Student: The site on this target, a lipoyl-binding domain-containing protein from Diacronema lutheri, has a lone histidine in a loop. Here is the target sequence: MRRVLARRWLGPSRPGHAARAFASFTVDTPYISESVPLADGVLGVIEELRVAPGDLVKEGTVVAVVDTHKAALEVRSPAAGKVVRILVNVGDEIQERKPVMEVDGP

And here is the starting nanobody: DVQLQASGGGSVQAGGSLRLSCVASQNIDDFLFMGWYRQVPGSQRERVALIMRRGPSYAGSVEGRFTISRDNAKNSIYLQMNNLKPEDSAVYYCRALDYGDYWGQGTQVTVSS

Computed backbone of the complex, before any changes:
Amino acid sequence: MRRVLARRWLGPSRPGHAARAFASFTVDTPYISESVPLADGVLGVIEELRVAPGDLVKEGTVVAVVDTHKAALEVRSPAAGKVVRILVNVGDEIQERKPVMEVDGP
Amino acid sequence: DVQLQASGGGSVQAGGSLRLSCVASQNIDDFLFMGWYRQVPGSQRERVALIMRRGPSYAGSVEGRFTISRDNAKNSIYLQMNNLKPEDSAVYYCRALDYGDYWGQGTQVTVSS
Repeated sequence: MRRVLARRWLGPSRPGHAARAFASFTVDTPYISESVPLADGVLGVIEELRVAPGDLVKEGTVVAVVDTHKAALEVRSPAAGKVVRILVNVGDEIQERKPVMEVDGP
Repeated sequence: DVQLQASGGGSVQAGGSLRLSCVASQNIDDFLFMGWYRQVPGSQRERVALIMRRGPSYAGSVEGRFTISRDNAKNSIYLQMNNLKPEDSAVYYCRALDYGDYWGQGTQVTVSS
């Protein structure tokens, strides 16, 4: 699965989202190349979710906070859109490059 | 190698309380998290409570009844379980994670109606 960035505006369609399926993207946890990996490749634990389905986001909006081994890591939307669904729960351990939510682009 | 020793399990009647303890063989400040999980036979282990650097998190089924805490001087975490219900009966496991994924031995909690 490729990173979202500008390329995510070309993502595949999903059932139940036909009207906007081609604009959908996920907001993923980042890759941090200088980190020594934790057990099982864990990046951190979902500490906070700052948006809910139906909320509007802009590029750079903090949508989640991950508590990593060293510091809190803000997960930010790469683009404007509307939150479709949250894919994780507070307290979930999560690896790098994993989706935390699905967003419909403008 | 990190060792975790869990204790405090036992049998109680519904509405009762128990306090679980987990002692680590090293300083607990550096773990990403520590926490409690539980498992009934035939099911996956489920998260009960975590304690992270910025605070605790609870499963919805135990929120308001269970409290996780830590004592860094004793390298320990605790789970205070109040208003216990038969569905809380399980083997409870302590866990810690950093560069390793460490599990303690289970301690049985049995809640009779």

How do they meet?

Tutor: Numbering each chain sequentially, without an antibody scheme, that histidine is target H69. The site also includes hydrophobic residues such as L38, V42 and V45, and acidic ones such as D40, E47, D67 and E93. The binder reaches it with all three CDR loops and framework residue R47. All structures and outcomes here are computed, and none has been checked by experiment.

Student: What does D29F do in the binder's CDR1?

Tutor: Predicted affinity stays about level. Neither aspartate nor phenylalanine keeps a lasting contact with the target, although binder R54 gains packing against target D67. The starting design remains the incumbent, our best so far.

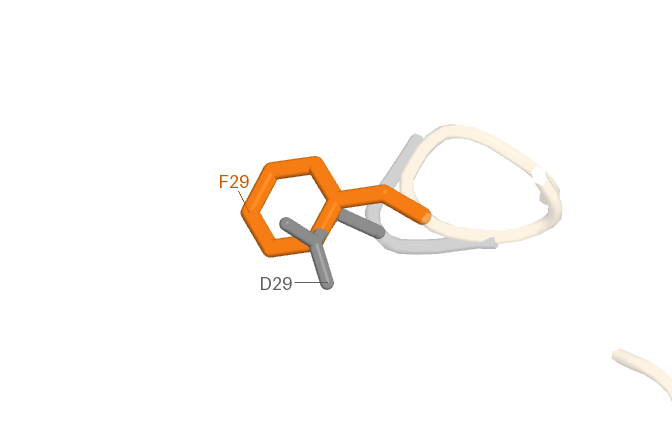
D29F, with the old side chain gray and the new one orange; target residues, blue in close-ups, are too distant to appear here. These views use one predicted model apiece and draw its polar contacts as dashes; the description keeps to bonds found in a majority of the models.

Student: And L32W, in the same loop?

Tutor: Computed binding goes down sharply. The leucine nestles against target L38, G44, V45, T68 and H69, whereas the tryptophan variant cannot be placed reliably. The indole is probably too bulky for that space.

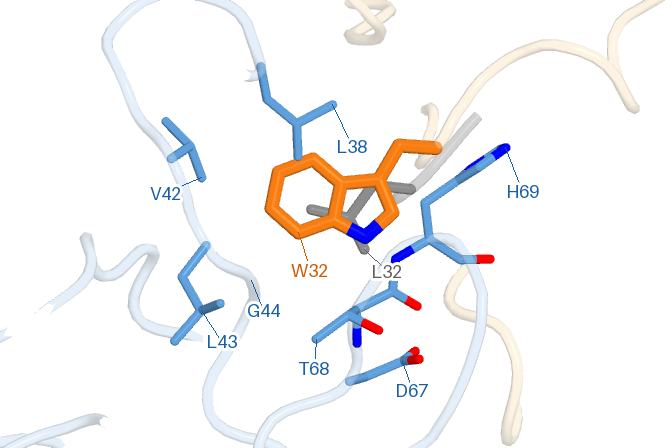
L32W among target residues including L38, G44, T68 and H69.

Student: What about R95K in CDR3?

Tutor: It is predicted to destabilize the complex. Lysine keeps the salt bridge to target E93, and binder L32 and R54 even gain contacts, so the contacts don't explain the decline. Arginine's broad guanidinium group may offer better geometry.

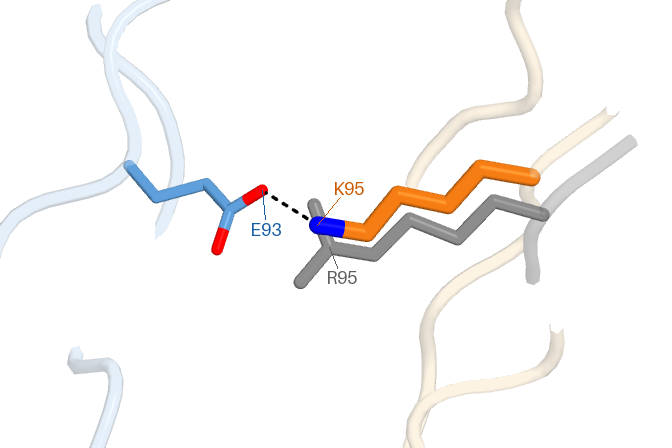
R95K beside target E93.

Student: How does R54Y fare in CDR2?

Tutor: Computed binding hardly moves. Arginine lies against target E47 and forms a salt bridge with it, while tyrosine rests on E47 and D67. The charge pair seems dispensable, but the change isn't kept.

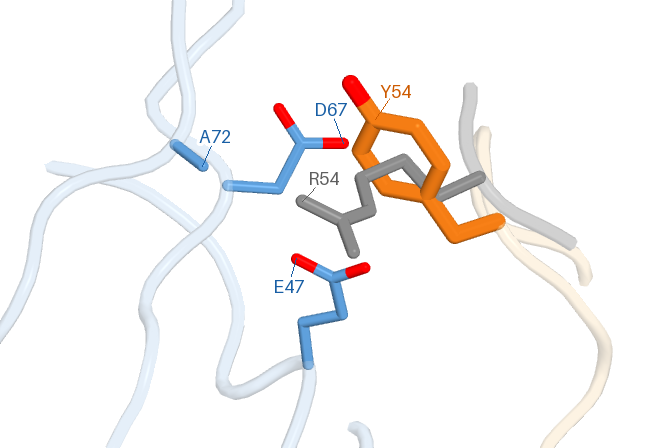
R54Y with target E47, D67 and A72.

Student: And a tyrosine earlier in that loop, L50Y?

Tutor: Predicted affinity decreases steeply. Leucine sits against target G91, and with tyrosine no convincing arrangement emerges. Glycine lets a partner approach its backbone closely, which may leave no room for a ring.

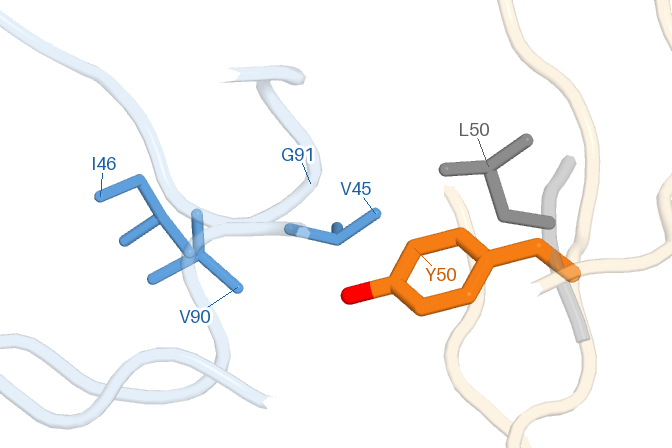
L50Y near target V45, I46, V90 and G91.

Student: What happens with D98S in CDR3?

Tutor: This change is predicted to stabilize the complex, and the variant becomes the incumbent. Both residues make a backbone-to-backbone hydrogen bond with target A39, while binder L32 trades target L38 and T68 for D67. Removing a negative charge near an acidic surface plausibly helps.

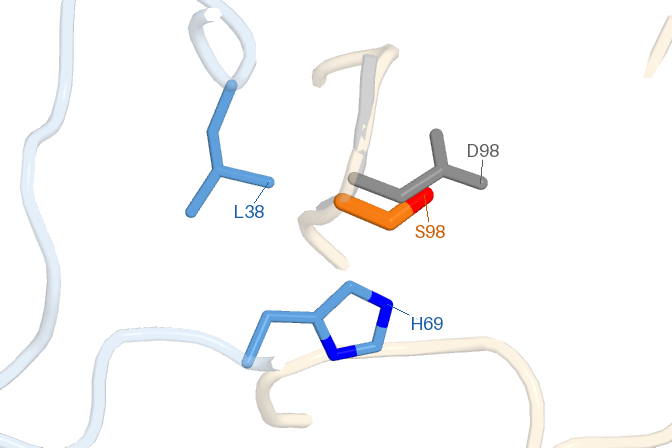
D98S with target L38 and H69.

Student: With that serine in place, what does L97M do?

Tutor: It leaves predicted affinity essentially unchanged. Methionine covers target A39 and V42 just as leucine does, suggesting that either hydrophobic side chain suits this patch. Leucine stays.

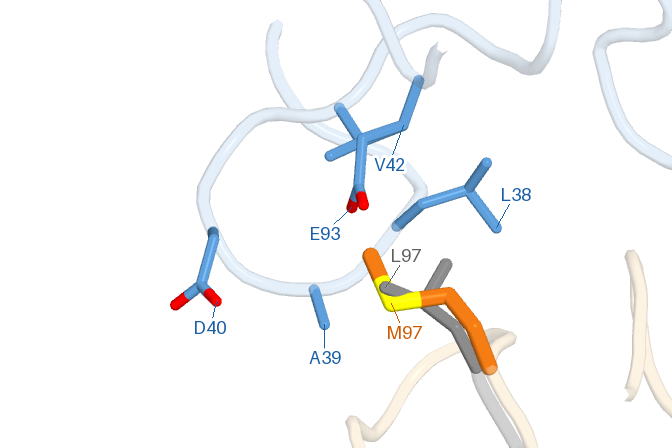
L97M facing target L38, A39, D40, V42 and E93.

Student: How about Y99N, also in CDR3?

Tutor: Computed binding goes down. Tyrosine lies against target V36, L38 and H69, but asparagine only grazes P37, L38 and A39. Binder L97 also loses target A39. The small amide apparently cannot replace the ring's broad surface.

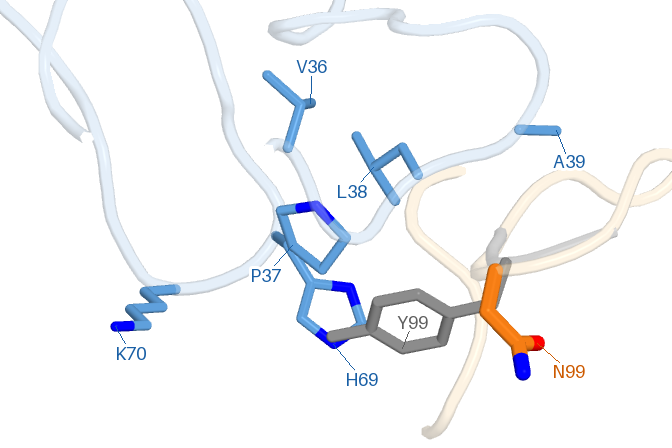
Y99N with target V36, P37, L38, A39, H69 and K70.

Student: What comes of P56T in CDR2?

Tutor: Predicted affinity increases, making P56T/D98S the incumbent. Proline has no persistent target contact and threonine merely brushes target V90, so direct contact explains little. Replacing proline may let the loop's backbone settle more comfortably.

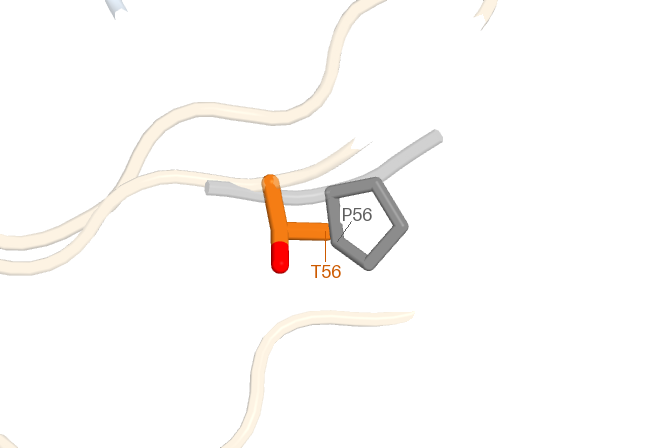
P56T, with no target residue near enough to be drawn.

Student: Back in CDR1, what does L32N give?

Tutor: A large decrease in predicted affinity. The incumbent's leucine touches target G44, V45, D67 and H69, while the asparagine variant has no dependable binding mode. Taken with the tryptophan result, this suggests that both size and hydrophobicity matter here.

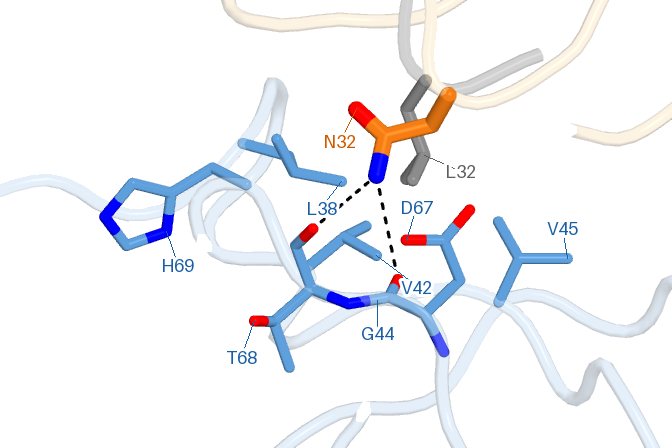
L32N among target residues including G44, V45, D67 and H69.

Student: And R95T in CDR3?

Tutor: It is predicted to destabilize the complex severely. Arginine now forms salt bridges with target D40 and E93; with threonine, the binder's placement becomes uncertain. A short, neutral side chain presumably lacks both the reach and the charge that lysine retains.

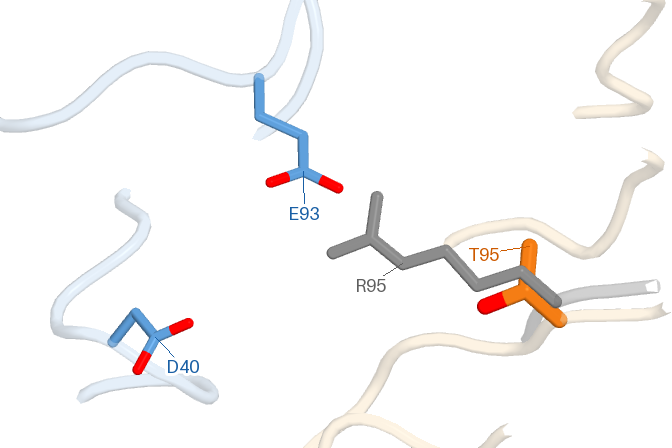
R95T with target D40 and E93.

Student: What about L97E?

Tutor: Computed binding goes down a long way. Leucine's packing against target A39 and V42 gives way to a complex that cannot be modelled with confidence. A carboxylate is probably costly to bury there, especially near target D40 and E93.

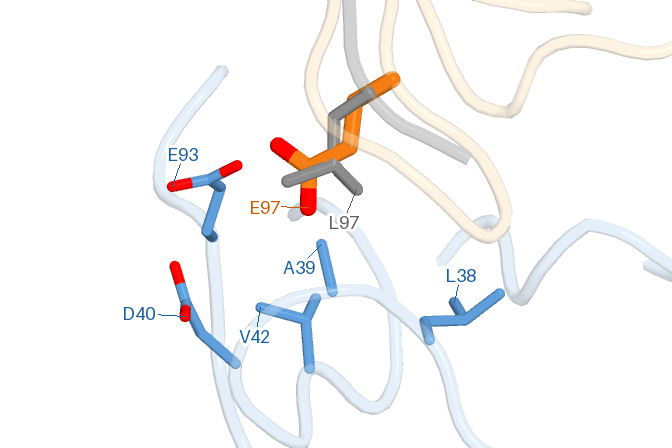
L97E near target L38, A39, D40, V42 and E93.

Student: How does S57R do in CDR2?

Tutor: Predicted affinity decreases greatly. Serine touches target V90 and hydrogen-bonds to its backbone. Arginine still touches V90 but bonds to the backbone of target E47 instead. Binder L32 shifts from target D67 and H69 to L38 and T68, and binder M52 loses target G91, so the long side chain may push the whole interface out of position.

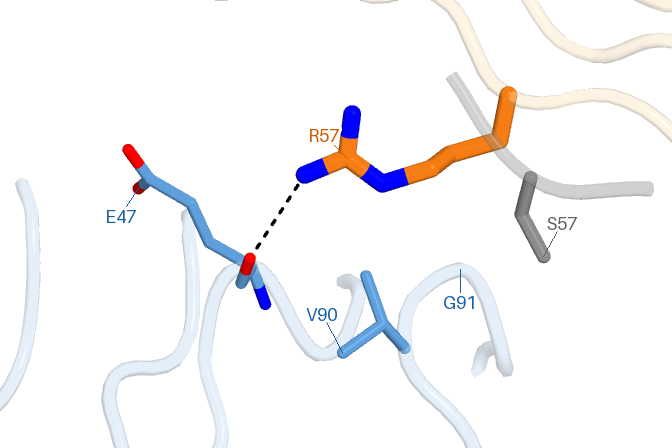
S57R with target E47, V90 and G91.

Student: What if S98D restores the aspartate while binder T56 stays?

Tutor: Computed binding goes down. The backbone bond to target A39 survives, but binder R95 loses its salt bridge to target D40. Packing also disappears between binder D101 and target D40, and between binder M52 and target G91. Serine is thus favored over aspartate with or without P56T.

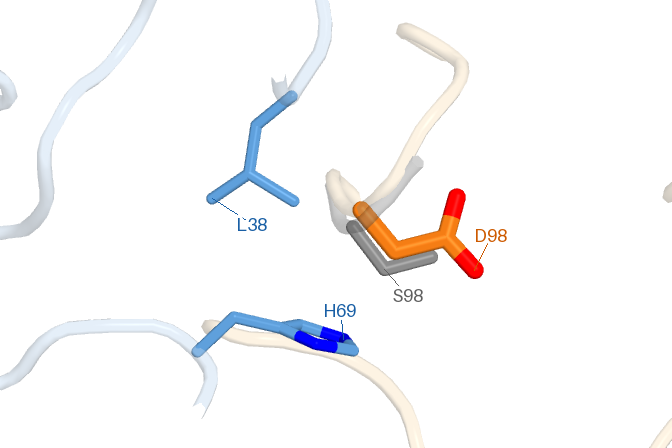
S98D beside target L38 and H69.

Student: And an aspartate next door, L97D?

Tutor: That is predicted to destabilize the complex heavily. Where leucine covers target A39 and V42, aspartate yields no trustworthy fit. With both acids faring badly and methionine tolerated, this position appears to need a nonpolar side chain.

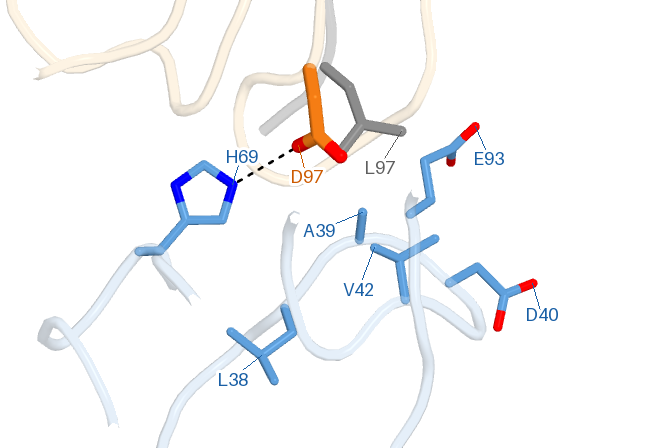
L97D amid target residues including A39, D40, V42 and E93.

Student: What does R54V do in CDR2?

Tutor: Predicted affinity holds about steady, so arginine stays. Valine still leans on target E47, though the incumbent's backbone hydrogen bond to that residue is lost. As with tyrosine, a positive charge seems unnecessary here.

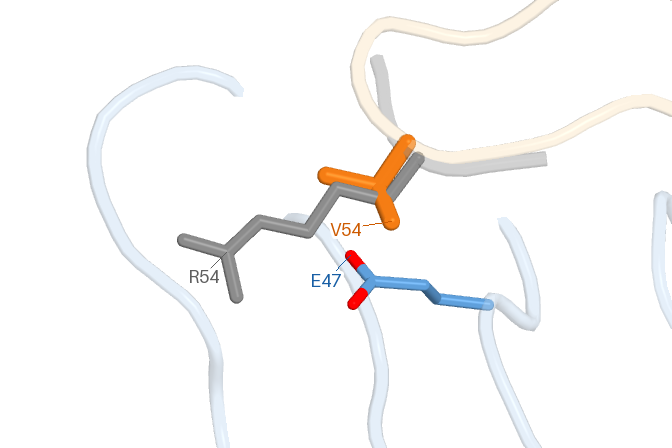
R54V next to target E47.

Student: How about S98R in CDR3?

Tutor: Computed binding goes down steeply. The backbone bond to target A39 persists, but binder D30 and L32 both lose target H69, and binder M52 loses target G91. Binder L32 does pick up target T68. Since serine beats both aspartate and arginine, being small and neutral may be what counts.

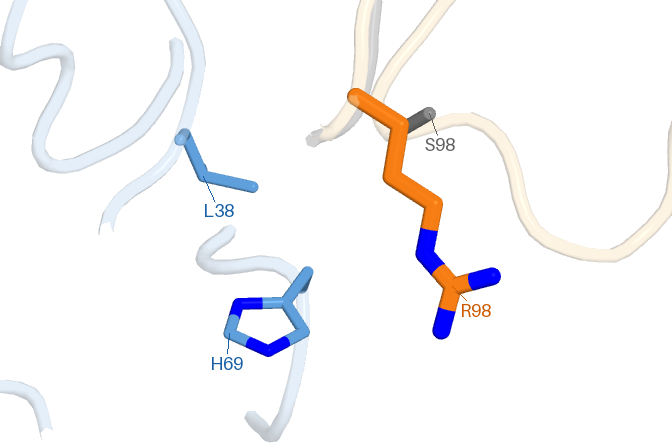
S98R with target L38 and H69.

Student: And L50R in CDR2?

Tutor: Predicted affinity decreases sharply. In place of leucine's packing, arginine hydrogen-bonds to the backbone of target G91 and lies against target E93, forming a salt bridge. But binder R47 loses its own hydrogen bond and packing with G91, along with its salt bridge to target D92. The new arginine seems to displace the existing one.

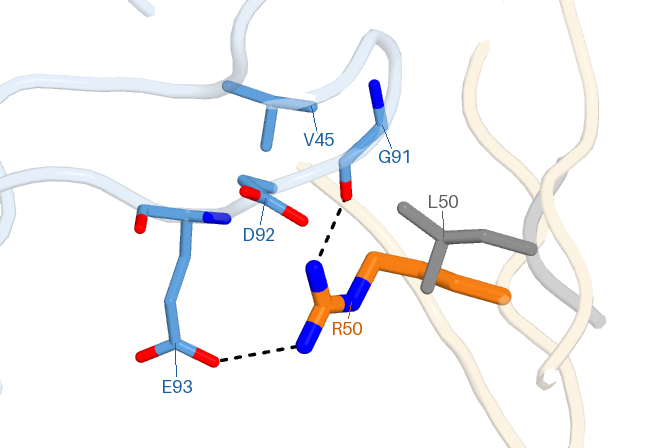
L50R with target V45, G91, D92 and E93.

Student: What does L50F do there?

Tutor: It is predicted to destabilize the complex greatly. Phenylalanine keeps target G91 and adds V45, yet binder M52 loses G91, binder S57 loses its hydrogen bond to target V90, and binder L32 swaps target H69 for T68. Tyrosine, arginine and phenylalanine are all larger than leucine, which points to crowding.

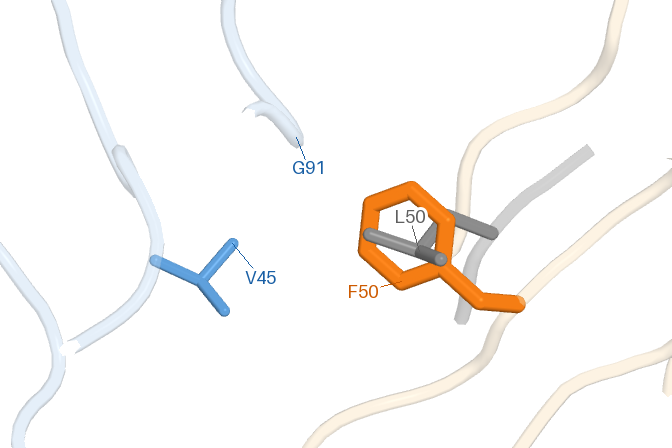
L50F against target V45 and G91.

Student: Which design comes out best overall?

Tutor: P56T/D98S. Its computed binding is far above that of the starting design, although the predicted interface is only moderately confident. Its sequence is: DVQLQASGGGSVQAGGSLRLSCVASQNIDDFLFMGWYRQVPGSQRERVALIMRRGTSYAGSVEGRFTISRDNAKNSIYLQMNNLKPEDSAVYYCRALSYGDYWGQGTQVTVSS

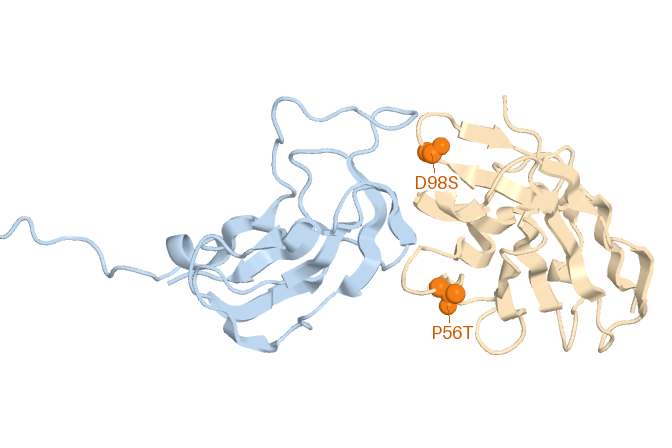
The whole final complex, with the target pale blue, the binder pale orange and the P56T/D98S side chains as orange spheres.

Student: So what does this target want from a binder?

Tutor: The predictions favor closely fitted hydrophobic side chains: leucine at binder position 32 against target G44, V45 and H69, leucine at 50 against target G91, and leucine or methionine at 97 over target A39 and V42. Binder Y99 adds a broad ring against target V36, L38 and H69.

Around these, they favor arginine at binder position 95 for target D40 and E93, small serines at 57 and 98, and threonine over proline at 56. Binder R47 seems best left undisturbed beside target G91 and D92, while binder positions 29 and 54 tolerate the changes tried.

They disfavor extra bulk at binder positions 32 and 50, a small polar amide at 32 or 99, and acids at 97 or 98. Nor does this acidic site welcome positive charge everywhere: arginine at 50, 57 or 98 sharply lowers predicted affinity, and each time contacts are lost elsewhere in the interface.